The target is a LexA family protein from Streptomyces, possibly a single domain of it.

Target sequence: MRQNSNKISTGVTANHRVEYLTSRQEEILRYIRLAITDQGDAPTVAEIAEQVGLRPSSVHYQLCELETKGAIVRAPGRARGIRLT

Starting nanobody (VHH): EVQLVESGGGVVQPGGSLRLSCAASGFTSRIDNWYWYRQAAGIERELIASITFFGRTKYVDSVKGRFTISRDNSENTMYLQMNSLRAEDTGLYYCARGPARLRGGLPVVDYWGQGTLVTVSS

The predicted pose of the binder on its target:
């Protein structure tokens, strides 16, 4: 039995990206999308941290989770390397 | 064209309240940060409050607990609720907007309003 207190789960057998994102992850993903759309480039870790009120290490964790869940990809070694899938 | 228009300034007694508004038009970025600055006579303009797209707020110590910044993204408007006003709060209050980016640890501000005057006097 798997416990996930920060996750909305419907018990659906097919994986759907939205169903497995936490509220924090959805917030960060929305910010990434708006930054790319409205400003033409991805935000840095520091910019995300400032926006959502997290430490940079917590943002790194959340970006790893988003990447694992297939919501983003990252170009190694680039400050603005976040891309949407 | 891009505009920021402040309103709500006026004359109020010490201990009173005012609510300032700043209406924005012509902006293309939804994720800009908003700022309130103020300028008293003979003093440089100072940042007093900020709010991010997601609603994270910051205040200088002199206004914490008395002032509340808020934003309404659907109306492209920012507010400053000012309670327990003091004589030292007198000054010209400026709305400002910029990208959520820093330069030298300070906010980048791209746009300024013309200011609205607040006078706190008995």
């Amino acid at each position: 039995m798997r416990q996930n207190s920060n996750k909305i789960s419907t018990g659906v057998t097919a994986n759907h990206r939205v169903e497995y994102l936490t509220s924090r992850q959805e917030e960060i993903l929305r910010y990434i999308r708006l930054a790319i759309t409205d400003q033409g480039d991805a935000p840095t870790v520091a910019e995300i941290a400032e926006q959502v009120g997290l430490r940079p290490s917590s943002v790194h964790y959340q970006l790893c989770e988003l990447e694992t869940k297939g919501a983003i990809v990252r170009a190694p070694g680039r400050a603005r390397g976040i891309r949407l899938t | 064209e891009v505009q920021l228009v402040e309103s709500g300034g006026g004359v109020v007694q010490p201990g009173g309240s005012l609510r300032l508004s700043c209406a924005a038009s012509g902006f293309t970025s939804r994720i800009d940060n908003w700022y309130w600055y103020r300028q008293a006579a003979g003093i440089e303009r100072e940042l007093i409050a900020s709010i991010t797209f997601f609603g994270r707020t910051k205040y200088v110590d002199s206004v914490k607990g008395r002032f509340t910044i808020s934003r309404d993204n659907s109306e492209n408007t920012m507010y400053l609720q000012m309670n327990s006003l003091r004589a030292e709060d007198t000054g010209l209050y400026y709305c400002a907007r910029g990208p959520a980016r820093l330069r030298g640890g300070l906010p980048v501000v791209d746009y300024w309003g013309q200011g609205t005057l607040v006078t706190v006097s008995s």

All structures and binding effects here are inferred by computation, not observed in experiments. Numbering runs sequentially along each chain, with no antibody scheme, and mutations always refer to the binder.

The site is mostly helical. CDR1 meets target Y31, L34, A35, D38 and Q39. CDR2 reaches from target E27 across to E50, Q51, V52 and G53, while CDR3 approaches target E47 and nearby R80.

## Trial 1: I31N, T52Q, A100I, R101E

Binder I31 rests against target Y31, L34, A35 and Q39. Binder T52 and A100 contact target Q51, and R101 pairs with target E47. Against the starting design, predicted binding is far worse. No reliable pose emerges, so lost hydrophobic packing and charge repulsion are only possible explanations.

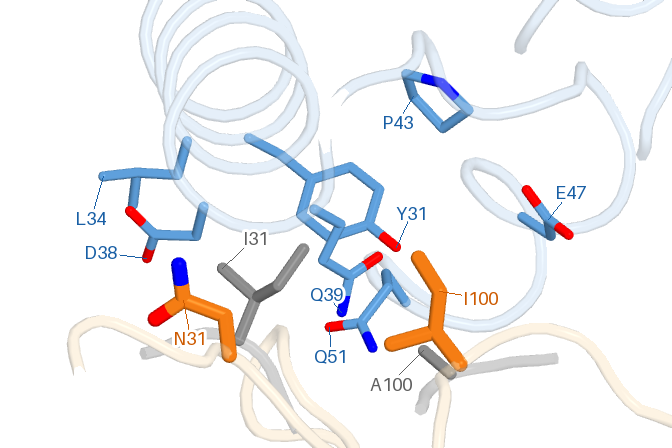
I31N and A100I laid onto the starting pose near target Y31, L34 and Q51, with old side chains gray, new ones orange and target residues blue. The close-ups each come from a single predicted structure, whose polar contacts are dashed; only those that persist from model to model count as bonds in the text.

## Trial 2: T28I, F54L, R56Y, L106R

Binder F54 touches target E27, Y31 and V52, and R56 touches target G53. Binder T28 grazes target D38, while L106 has no stable contact. Introducing these mutations improves predicted binding, and the variant becomes the incumbent.

L54 meets target E27 and Q51, hydrogen-bonding to the latter through its own backbone. Y56 covers target V52 and G53. With I28 and R106 making no lasting contact, a better CDR2 fit is the likeliest reason.

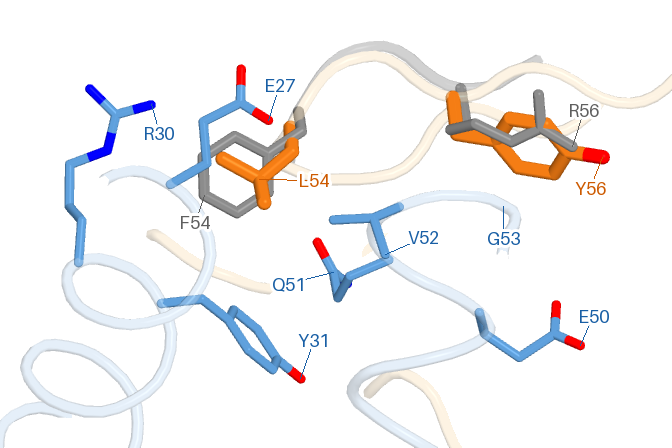
F54L and R56Y beside target E27, Q51, V52 and G53.

## Trial 3: R101K, G104R

Binder R101 forms a salt bridge with target E47, while G104 has no steady partner. The computed outcome is on par with the incumbent, which stays. K101 still touches target E47 but loses the bridge, and R104 finds no partner, suggesting that the bridge contributes little.

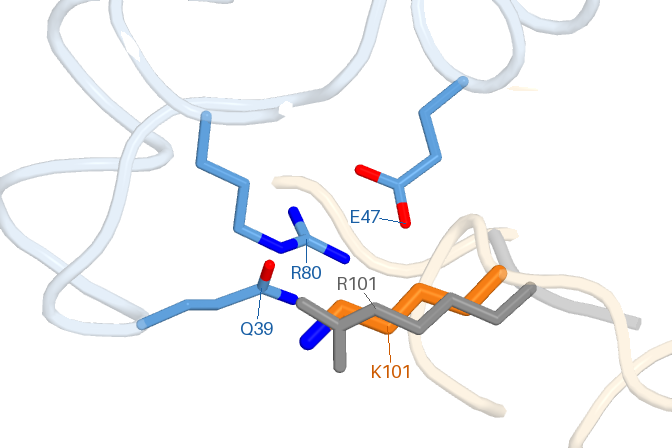
R101K near target Q39, E47 and R80.

## Trial 4: R30S, L54F, Y56R, A100G

Binder R30 bridges to target D38, L54 and Y56 hold their recent CDR2 contacts, and A100 skims target Y31, E47 and Q51. The predicted effect is a much looser hold. S30 only brushes target D38, F54 lacks the backbone bond to target Q51, and R56 leaves target V52. Undoing the CDR2 mutations probably accounts for part of the loss.

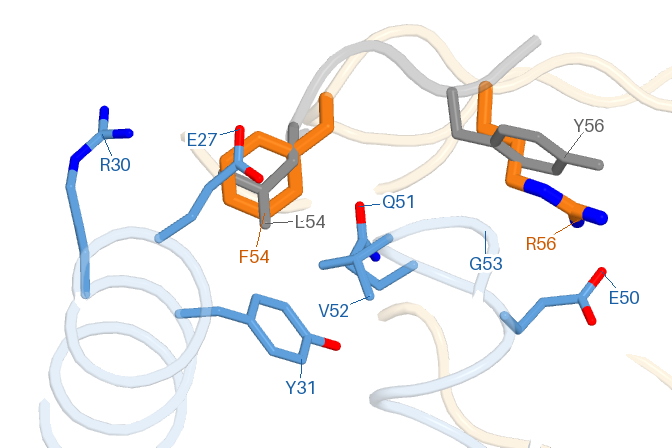
L54F and Y56R near target E27, Y31, V52 and G53.

## Trial 5: Y56K, R101E

Binder Y56 lies over target V52 and G53, and R101 pairs with target E47. Compared with the incumbent, modelled binding is worse. K56 keeps only target G53, and E101 disengages. Lost packing, an acid facing an acid, or both may be responsible.

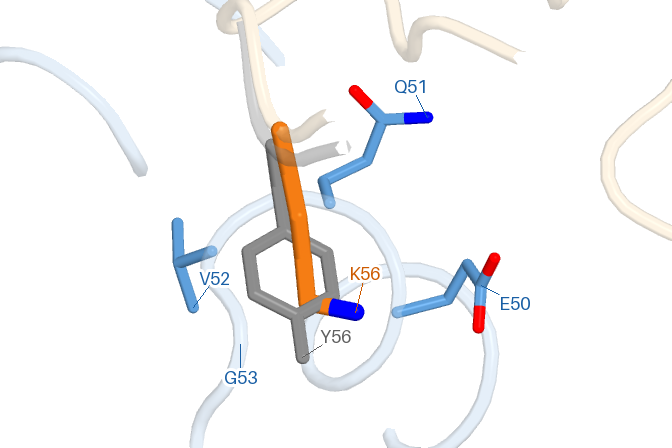
Y56K beside target V52 and G53.

## Trial 6: F53S, Y56N, A100R, R101H

Binder F53 leans on target L34, Y56 on target V52 and G53, and R101 on target E47, which A100 also skims. These mutations bring a decline in predicted binding.

R100 gains hydrogen bonds to target Y31, Q39 and D41 and takes over the salt bridge as H101 recedes. N56 bonds to the backbone of target E50, but S53 loses target L34. The new polar contacts apparently cannot replace the aromatic packing.

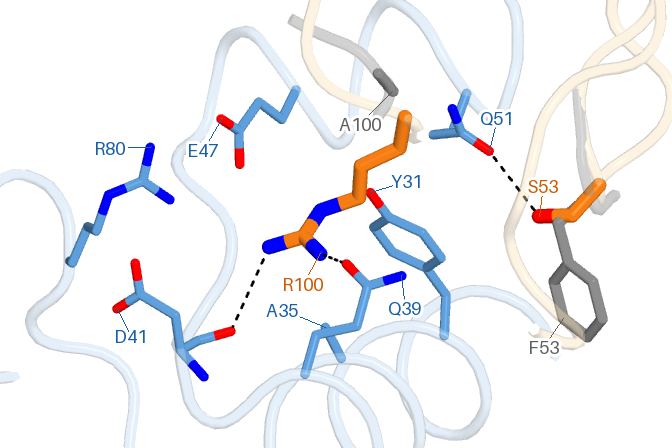
A100R and F53S among target Y31, Q39, E47 and Q51.

## Trial 7: Y56M, R101D

Binder Y56 again starts on target V52 and G53, and R101 on target E47. The variant is predicted to match the incumbent, which stays. M56 touches only target G53, and D101 sits near the like charge of target E47. The contacts do not explain this tolerance, though the salt bridge again looks dispensable.

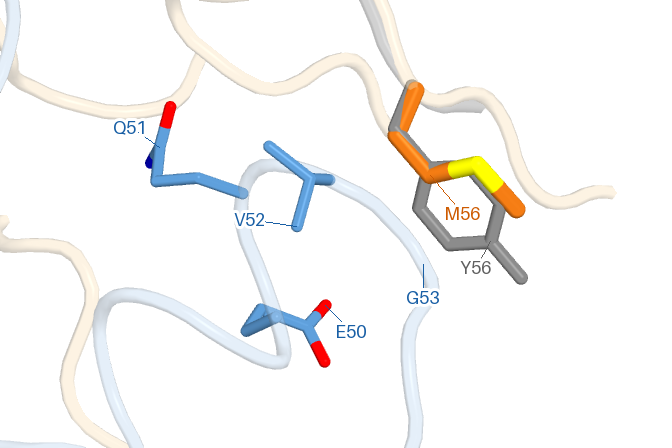
Y56M beside target V52 and G53.

## Trial 8: F53Q, Y56L

Binder F53 contacts target L34 and Q51, while Y56 covers target V52 and G53. The modelled hold becomes far looser. Both new side chains merely graze the target, and the backbones at binder positions 53 and 54 lose their bonds to target Q51. The F53 ring may help seat the whole loop.

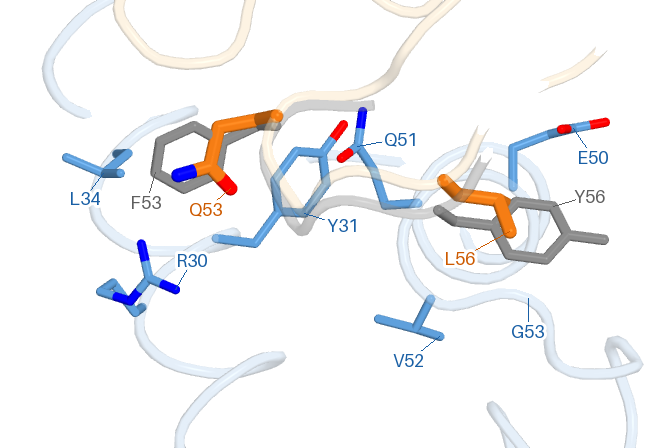
F53Q and Y56L near target L34, Q51 and G53.

## Trial 9: T52I, F53W, L54K, A100G

Binder T52, F53 and L54 all hydrogen-bond to target Q51, which A100 lightly touches. Set against the incumbent, predicted binding is far worse. All those bonds disappear, W53 shifts onto target R30 and Y31, and K54 brings positive charge near target R30. Several of these could contribute.

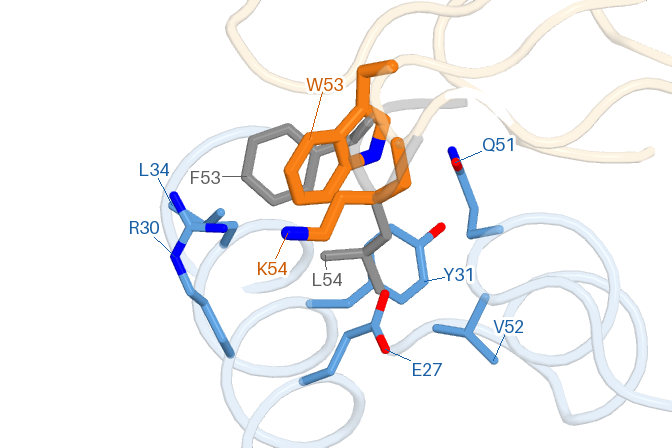
F53W and L54K near target E27, R30, Y31 and Q51.

## Trial 10: L54Q, Y56D

Binder L54 contacts target E27 and Q51, and Y56 contacts target V52 and G53. The pair produces a large decline in computed binding. The binder cannot be placed with confidence. Plausibly, it needs nonpolar surface here, and aspartate suits the acidic surroundings poorly.

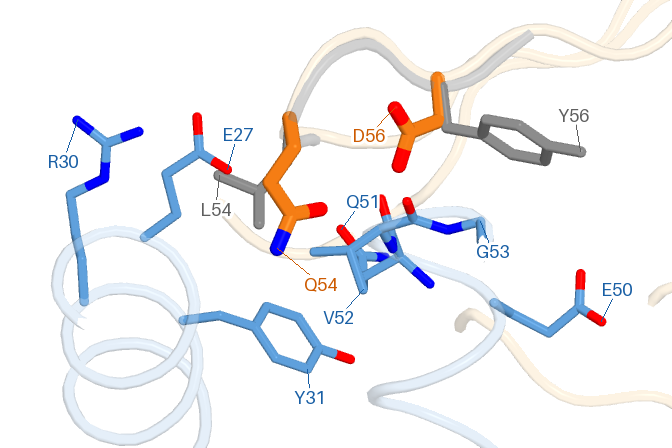
L54Q and Y56D laid onto the incumbent's pose near target E27, E50 and V52.

## Trial 11: I31F, R101K

Binder I31 nestles among target Y31, L34, A35 and Q39, and R101 bridges to target E47. The predicted outcome is a looser binder than the incumbent. F31 adds contacts with target D38 and Q51, while K101 only brushes target E50. Since R101K is tolerated in trial 3, the bulkier F31 is the likelier cause.

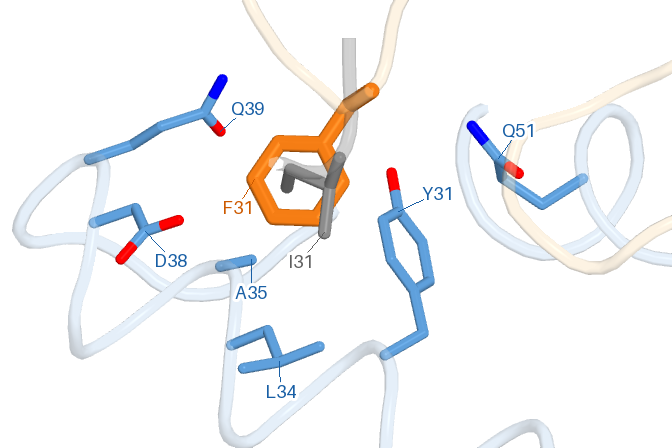
I31F among target Y31, L34, A35 and Q39.

## Trial 12: N33S, Y56L

Binder N33 hydrogen-bonds to target Q51, and Y56 rests on target V52 and G53. The expected hold is neither tighter nor looser, so the incumbent stays. S33 and L56 make only faint contacts, at no apparent cost. This points to F53Q as the main liability in trial 8.

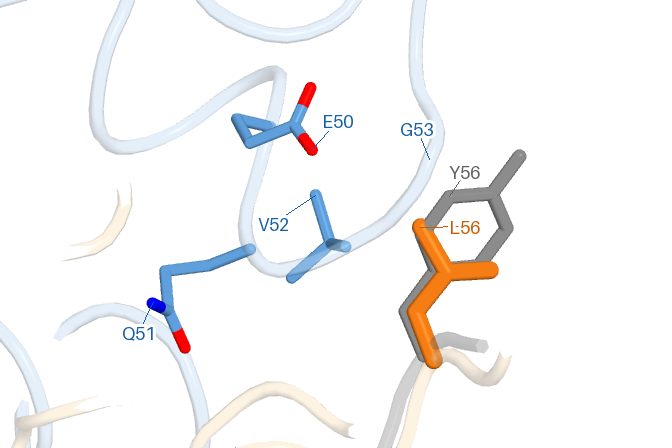
Y56L near target E50, Q51 and G53.

## Trial 13: R30Y, Y56I

Binder R30 holds target D38 by a salt bridge and a backbone hydrogen bond, and Y56 covers target V52 and G53. Predicted binding is better, and this variant becomes the incumbent.

Y30 lies against target D38 without either bond, and I56 preserves the tyrosine's contacts. Binder R101 gains hydrogen bonds to target Q39 and the D41 backbone, so the benefit may come partly from CDR3 settling differently.

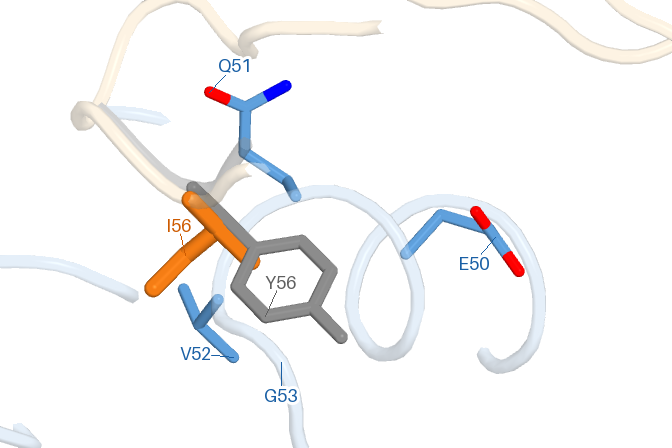
Y56I beside target V52 and G53.

## Trial 14: L54F, L102M

Binder L54 contacts target E27 and Q51. Binder L102 sits on target A46 and E47, with a backbone bond to the latter. Introducing both mutations sharply reduces predicted binding.

F54 touches more of the target but loses its backbone bond. M102 disengages, and binder A100 loses target Y31. A loosened CDR3 is a plausible cause, although L54F also accompanies the large loss in trial 4.

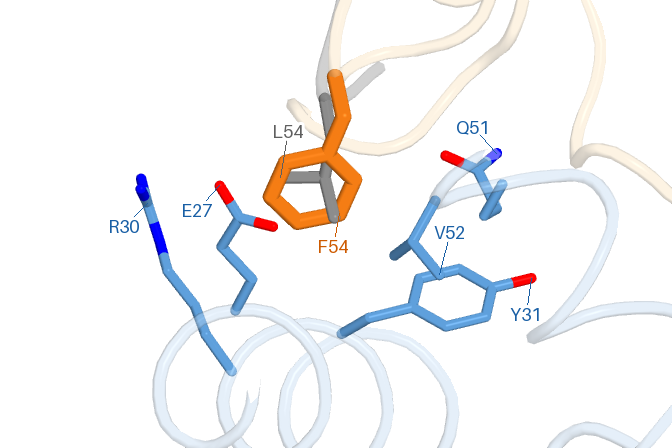
L54F among target E27, Y31, Q51 and V52.

## Trial 15: Y30E, F53W

Binder Y30 touches target D38, and F53 contacts target R30, L34 and Q51. The computed outcome is a far looser binder. E30 leaves target D38, perhaps through repulsion. W53 spreads onto target Y31, while binder N33 and A100 lose their hydrogen bonds, which suggests crowding.

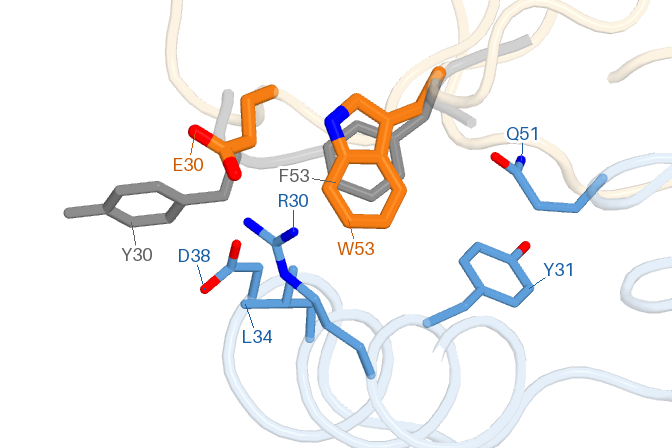
F53W and Y30E near target Y31, L34, D38 and Q51.

## Trial 16: D32N, I56Y

Binder D32 has no stable contact, and I56 lies on target V52 and G53. The predicted hold is tighter, and both mutations are kept.

Y56 now hydrogen-bonds to target R24 and E27 while touching target V52, although binder L54 loses its backbone bond. N32 stays out of contact, but removing a negative charge near an acidic site may also help.

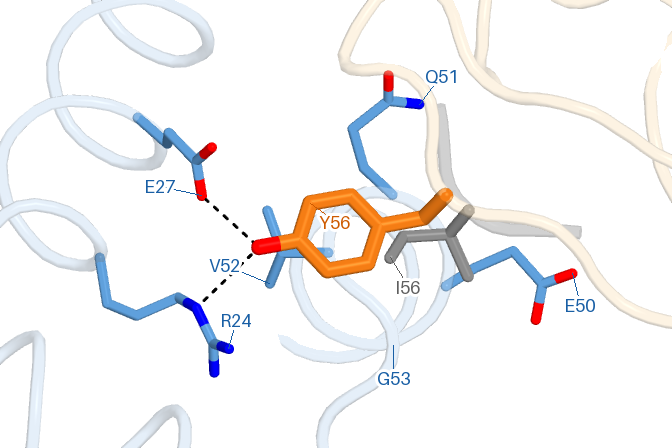
I56Y among target R24, E27 and V52.

## The final design

The trial 16 variant is the overall best, with predicted binding far better than the start and a confidently modelled interface. It carries T28I, R30Y, D32N, F54L, R56Y and L106R.

Final sequence: EVQLVESGGGVVQPGGSLRLSCAASGFISYINNWYWYRQAAGIERELIASITFLGYTKYVDSVKGRFTISRDNSENTMYLQMNSLRAEDTGLYYCARGPARLRGGRPVVDYWGQGTLVTVSS

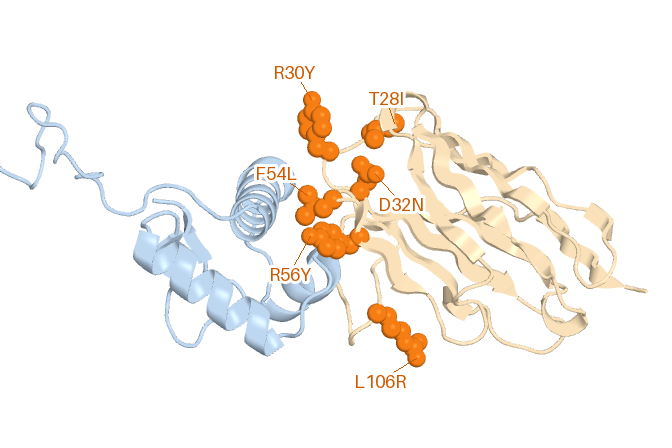
The final complex, with the target pale blue, the binder pale orange and side chains that differ from the start as orange spheres.

## What the target wants

The predictions favor well-sized hydrophobic side chains: binder I31 and F53 on target Y31 and L34, L54 beside target E27, and L102 on target A46 and E47. Binder position 56 does best with tyrosine or isoleucine reaching target V52, and tolerates methionine or leucine. Tyrosine also suits binder position 30.

Around this core, binder T52 and N33 hydrogen-bond to target Q51, K58 pairs with target E50, and R101 links target Q39, D41, A42 and E47. N33 and R101 appear replaceable, at least in an earlier incumbent.

The predictions disfavor larger rings at binder positions 31, 53 and 54, polar replacements at 53 and 54, charge at 56 and an acid at 30. Extra contacts alone do not signal improvement. Every trial combines mutations, so each of these preferences remains an inference.